Refining a minibinder against an AlpA family transcriptional regulator

The starting design is a helical minibinder of 77 residues: PLSKAFKMELVKMAKKIVKKYPGDEMASVIAIMKYIDKMLKDKGIKLSEDQLDELYDAIIDVAEGDSEKLKVLLKLQ

Its target is an AlpA family transcriptional regulator from Pseudomonadota: MIEDRYIRIKELAVMLSIGKSTIYRLVQENKFPKQIKLTERTAVWRLSVINAWVTEKENIQTVRNPQL

Predicted complex (target, then binder):
């Protein structure tokens, strides 16, 4: 059963097992999906966008293994 | 190891940064990390990636009002 929802940074950090600071650094470096400013004070991500990003990362590592 | 005085200086500035960007968590987090990077560089302190991430997150959590993380911060090496 697919459930799409908004995820705030604290839940996202737990889900991915990385720090909040790491997520924001990756966003600034254009290496992570950009947040949606749901309000001026609230930044969120869509769960489906995060899952797609994780899947893309897994596929890149599986399809290409240069110089190994 | 990082001194208590240095860690508390980071918290003090981080709290000022949070107040500078009210309602913009990403802007405050990015600015706090840049400030920490500058302070570590100015003192010639090198941390592993894991140590740096722990420092960032502890400072940010305390600056955002999670006082329970102060104990975590003070135990960091």
């Amino acid at each position: 059963m697919i459930e799409d929802r908004y995820i705030r940074i604290k839940e996202l950090a737990v889900m991915l097992s990385i720090g909040k600071s790491t997520i924001y650094r990756l966003v600034q470096e254009n290496k992570f999906p950009k947040q949606i400013k749901l309000t001026e004070r609230t930044a969120v991500w869509r769960l489906s966008v995060i899952n797609a990003w994780v899947t893309e990362k897994e596929n890149i590592q599986t399809v290409r293994n240069p110089q190994l | 190891p990082l001194s208590k005085a240095f860690k508390m200086e980071l918290v003090k500035m981080a709290k000022k940064i949070v107040k500078k960007y009210p309602g913009d968590e990403m802007a405050s987090v990015i600015a706090i990390m840049k400030y920490i990077d500058k302070m570590l560089k100015d003192k010639g302190i090198k941390l592993s990636e894991d140590q740096l991430d722990e420092l960032y997150d502890a400072i940010i959590d305390v600056a955002e009002g999670d006082s329970e993380k102060l104990k975590v911060l003070l135990k960091l090496q």

All structures and outcomes here are computed predictions, untested by experiment.

The binder rests its second and third helices against a target helix. From helix 2, E25, M26 and V29 gather around target Y24, I30 meets target Q28, and M33 lies against target S21 and R25. From helix 3, D53 bonds to target T22 and R25, Y56 and D57 meet target S21, and D61 and E64 form salt bridges with target K20. In a binder loop, D24 pairs with target K37.

1. The predicted effect of Y56R with D57P is that binding gets weaker. Binder Y56 leans on target S21, while D57 touches target G19 and hydrogen bonds to S21 and its backbone. The mutant cannot be placed reliably. Proline cannot reproduce those bonds and may distort helix 3, but either change could be responsible.

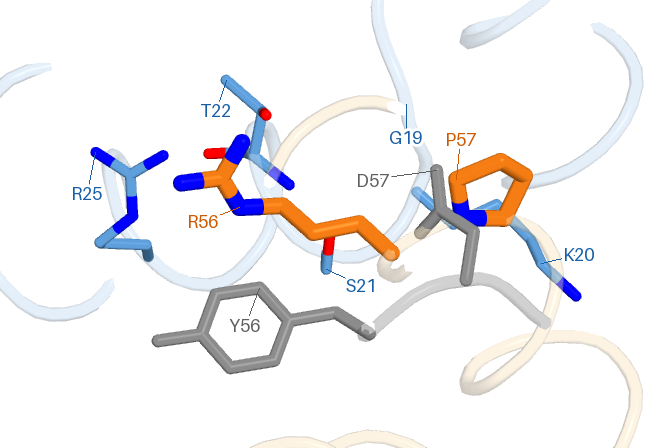
Y56R and D57P overlaid on the earlier pose near target G19, S21 and R25, with old side chains gray, new ones orange and target residues blue. These views use one predicted model apiece and draw its polar contacts as dashes; a bond that most other predictions lack is treated as absent in the text.

2. D57Y is predicted to make the design bind worse, and leaves its pose uncertain. A small, negative aspartate suits the exposed backbone at the start of a helix, where target S21 lies. A bulky tyrosine probably cannot cap the helix in the same way.

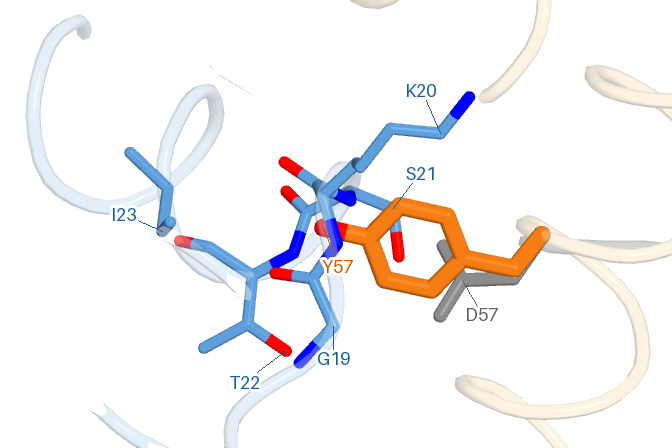
D57Y overlaid on the earlier pose near target G19, S21 and T22.

3. The mutant carrying K16I and M26E is expected to bind far more tightly, and becomes the working design. Binder position 16, in helix 1, has no lasting target contact before or after. E26 keeps methionine's contact with target Y24 but loses V27, and binder E25 gains a salt bridge to target K20. A more negative binder may suit this basic surface, though the two changes cannot be separated.

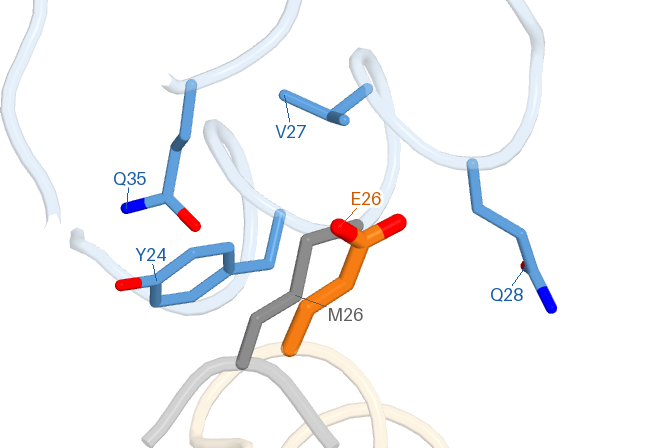
M26E beside target Y24, V27, Q28 and Q35.

4. Introduced into the binder, Y56L gives a modelled affinity that is severely compromised. No dependable pose emerges. The flat tyrosine ring in helix 3 lies against target S21, and a branched leucine may be unable to supply the same surface.

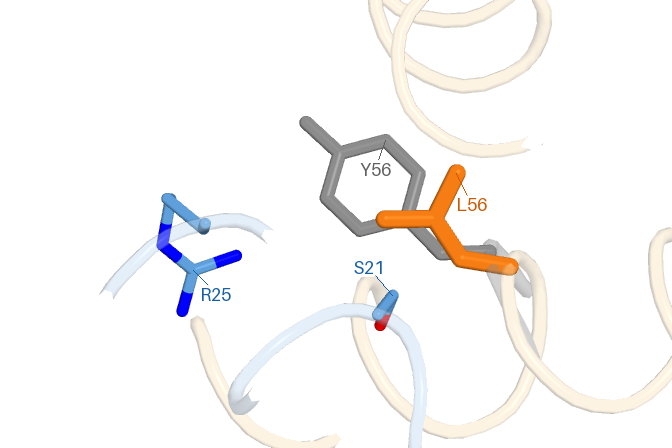
Y56L beside target S21 and R25.

5. Together, I30Y, D53W and E64W sharply reduce predicted binding. In the working design, I30 touches target Q28, D53 now only grazes target S21, T22 and R25, and E64 pairs with target K20. The mutant has no trustworthy placement. Crowding by the rings and loss of the salt bridge are both plausible causes.

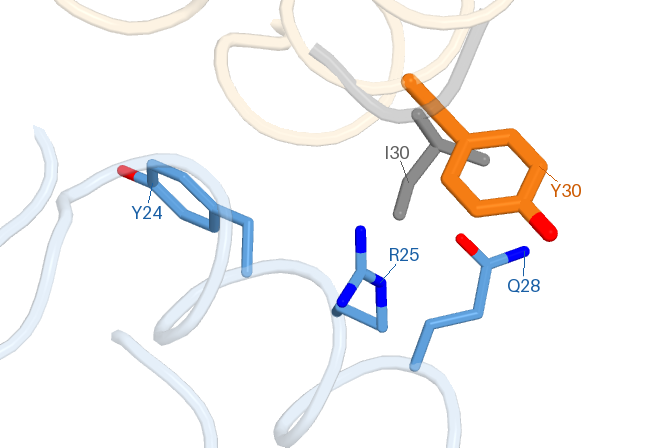
I30Y beside target Y24, R25 and Q28.

6. With E26M and D57H, binding is expected to get much weaker, and the pose is unresolved. Methionine returns to the position facing target Y24, while histidine replaces the aspartate bonded to target S21. Each change removes a negative charge, and either could contribute.

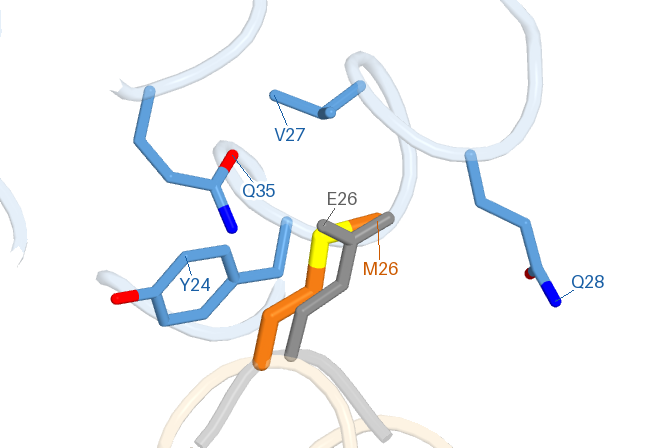
E26M beside target Y24, V27, Q28 and Q35.

7. D53H is computed to make the design bind better, and is carried forward. Where aspartate only brushed the target, histidine reaches from helix 3 to lie against target S21 and T22 and hydrogen bond to both. Its polar ring seems well matched to these small hydroxyl side chains. Elsewhere, binder E26 gains a salt bridge to target K34 and a hydrogen bond to target Q35.

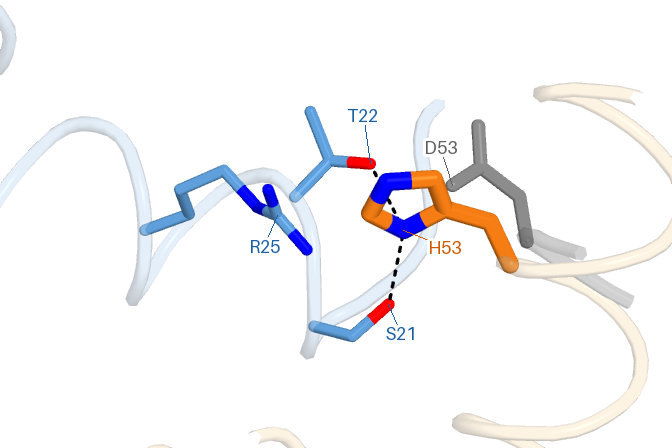
D53H beside target S21, T22 and R25.

8. The D57I mutant is predicted to bind far less tightly than the working design, with no reliable pose. Isoleucine's side chain cannot accept hydrogen bonds from target S21. As with tyrosine, the result suggests that this site needs aspartate's compact, polar shape.

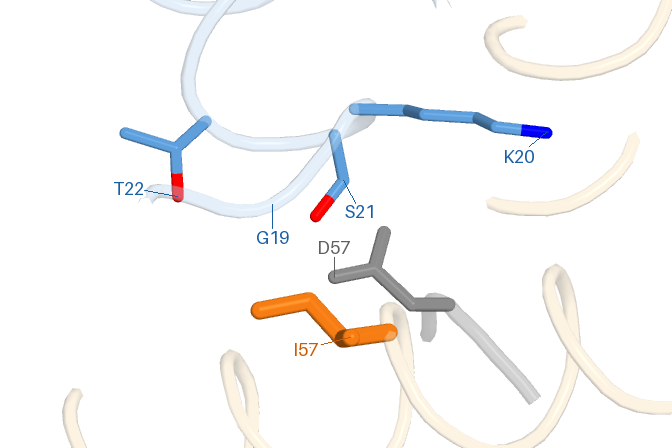
D57I beside target G19, K20, S21 and T22.

9. K12N gives a computed affinity that is essentially conserved. Neither lysine nor asparagine at this helix 1 position holds a contact with the target, which fits the neutral result. The working design keeps K12.

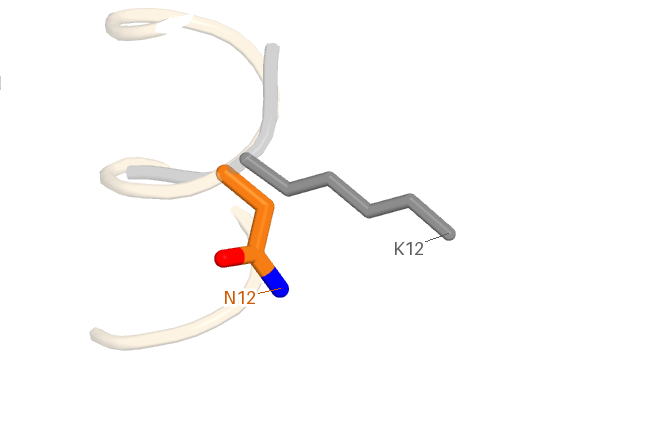
K12N, with no target residue near enough to draw.

10. The expected effect of E26R with I30F is to reduce binding greatly. Binder E26 engages target Y24, K34 and Q35, and I30 rests on target Q28. Arginine may repel K34 and phenylalanine may crowd Q28, but the mutant's placement is too uncertain to tell.

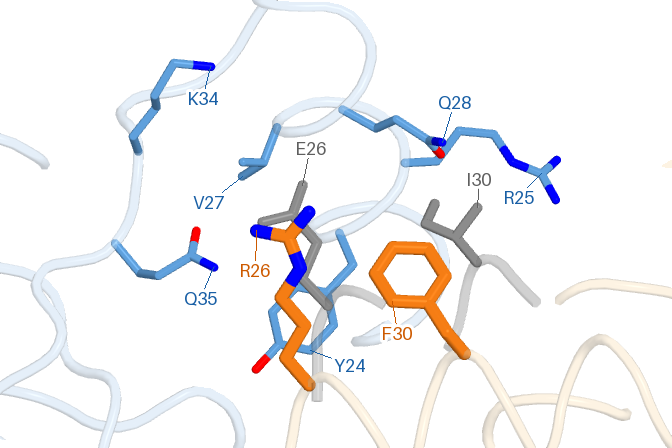
E26R and I30F near target Y24, Q28, K34 and Q35.

11. P22D is predicted to make binding much weaker. The proline, in the loop before binder helix 2, has no stable target contact, whereas aspartate forms a salt bridge with target R41. That gain does not explain the result. Proline's rigidity may hold the loop in a useful shape.

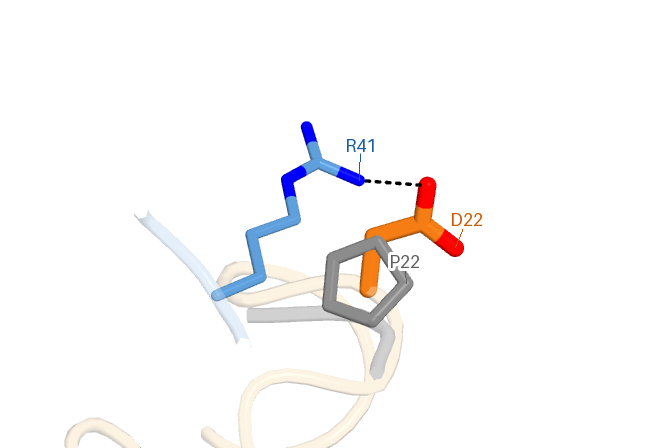
P22D near target R41, with the old binder overlaid on the new pose.

12. E26D, V29L and E64R together are predicted to make the design bind far worse, leaving no clear pose. They shorten the acid that reaches target K34, enlarge a residue lying on target S21 and Y24, and turn a partner of target K20 positive. Any of these could hurt.

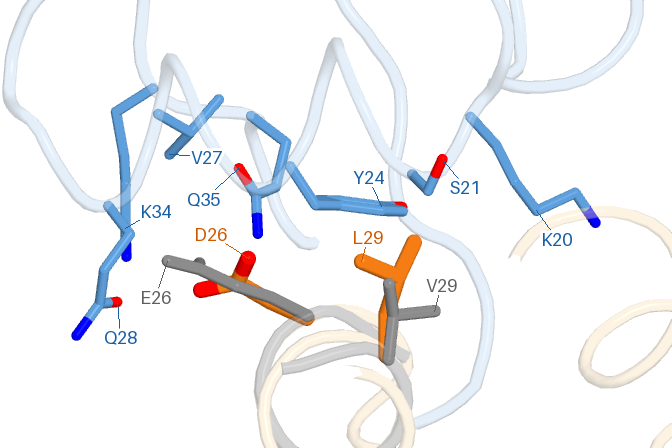
E26D and V29L overlaid on the earlier pose near target S21, Y24, K34 and Q35.

13. The mutant with E26D alone is expected to bind less tightly than the working design. Aspartate hydrogen bonds to target Y24 and Q35 and touches A43, but pairs with K37 in place of K34. Binder D24 and D37 gain salt bridges to target K37 and R25, respectively. Meanwhile, binder G23 loses its backbone hydrogen bond to K37, and binder E25 lets go of Y24. The shorter acid appears to draw the interface into a less favorable arrangement.

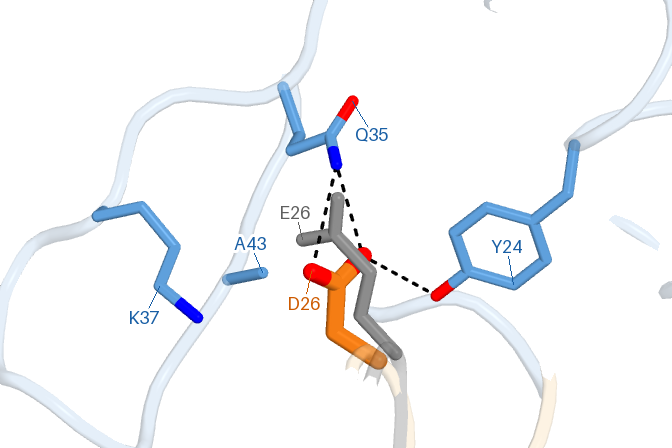
E26D near target Y24, Q35, K37 and A43, with the old binder overlaid on the new pose.

14. Introduced together, K12N, K41A and L47K give an improved predicted affinity, and all join the working design. They sit in helix 1, helix 2 and the following loop, with no persistent target contact before or after. Binder E49, however, gains a salt bridge to target R25, suggesting an indirect effect. K12N alone was neutral, which points toward the other changes without singling out either.

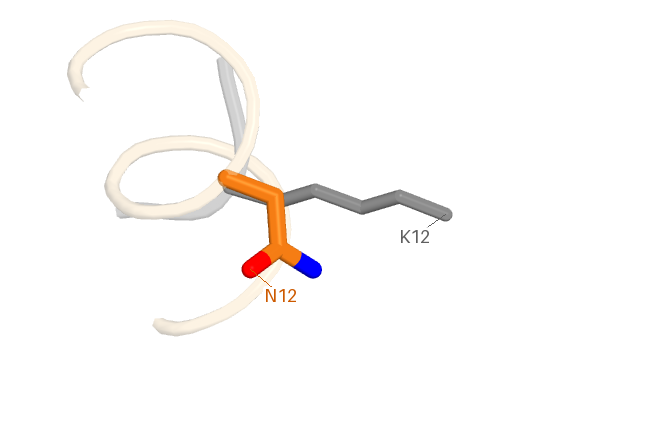
K12N, with no target residue close enough to show.

15. Relative to the working design, F6L with P22D greatly reduces modelled binding. Binder position 6, in helix 1, makes no lasting target contact with either side chain. D22 again pairs with target R41, while hydrogen bonds are lost from binder E25 to target Y24 and from binder H53 to target T22. The central interface may be disturbed.

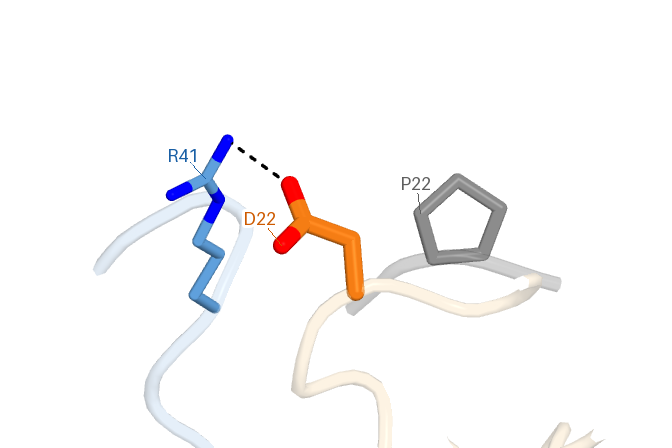
P22D beside target R41.

16. P22D alone, now in the updated working design, is predicted to make binding much weaker. The salt bridge to target R41 reappears and again offers no explanation. F6L is therefore unnecessary for a large loss, and the result fits a structural role for proline.

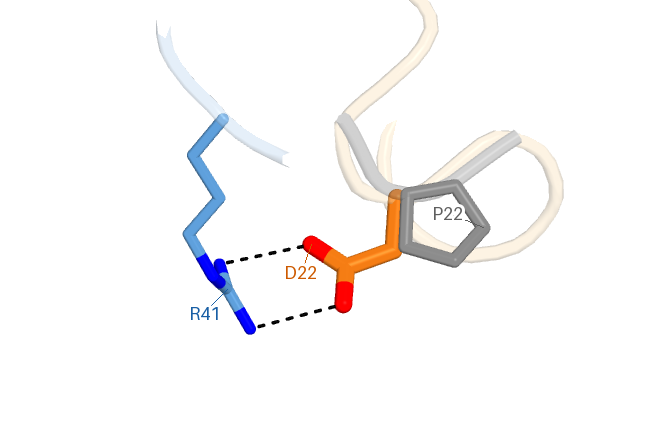
P22D and the nearby target residue R41.

17. P1S with I30L is predicted to leave binding about the same, and neither is kept. The binder's first residue has no regular target partner in either form. In helix 2, leucine retains isoleucine's contact with target Q28 and also touches Y24, so a similarly sized aliphatic side chain seems acceptable.

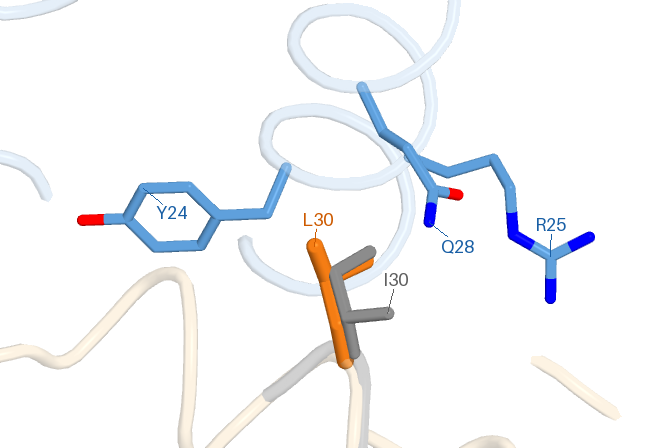
I30L beside target Y24, R25 and Q28.

The best design overall is mutant 14, carrying K12N, K16I, M26E, K41A, L47K and D53H. It is predicted to bind far better than the starting design, and its interface is modelled with confidence.

Its sequence is: PLSKAFKMELVNMAKIIVKKYPGDEEASVIAIMKYIDKMLADKGIKKSEDQLHELYDAIIDVAEGDSEKLKVLLKLQ

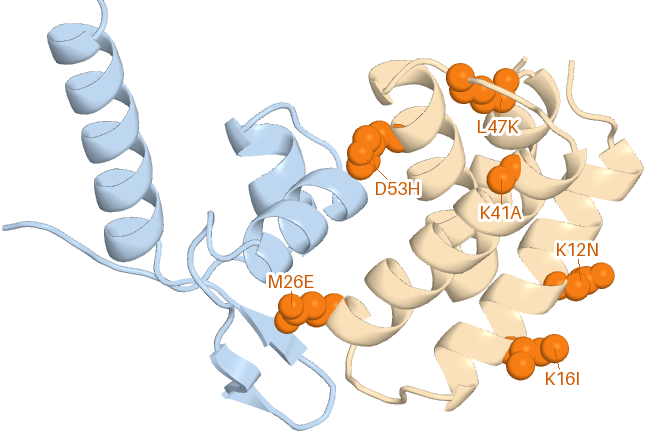
The final complex, with the target pale blue, the binder pale orange and side chains that differ from the start as orange spheres.

The predictions favor a binder that surrounds target S21 and Y24 and offers acids to the basic residues nearby. On binder helix 3, that means aspartate at 57 to hydrogen bond to target S21, histidine at 53 to engage S21 and T22, and tyrosine at 56 to cover S21. Binder D61 and E64 pair with target K20, and binder E49 with target R25.

On helix 2, the favored residue at 26 is glutamate, long enough to lie on target Y24 and reach K34 and Q35. Binder E25 links target K20 and Y24, while binder V29, I30 and M33 supply nonpolar packing, with leucine apparently tolerated at 30. In the preceding loop, proline is preferred at 22, next to the G23 backbone that bonds to target K37.

The predictions argue against replacing binder D57, trading Y56 for leucine, or putting aspartate at 22 or 26, even when new salt bridges appear. Aromatic rings at 30 and positive charges at 26 or 64 also look unfavorable, although these were seen only alongside other changes.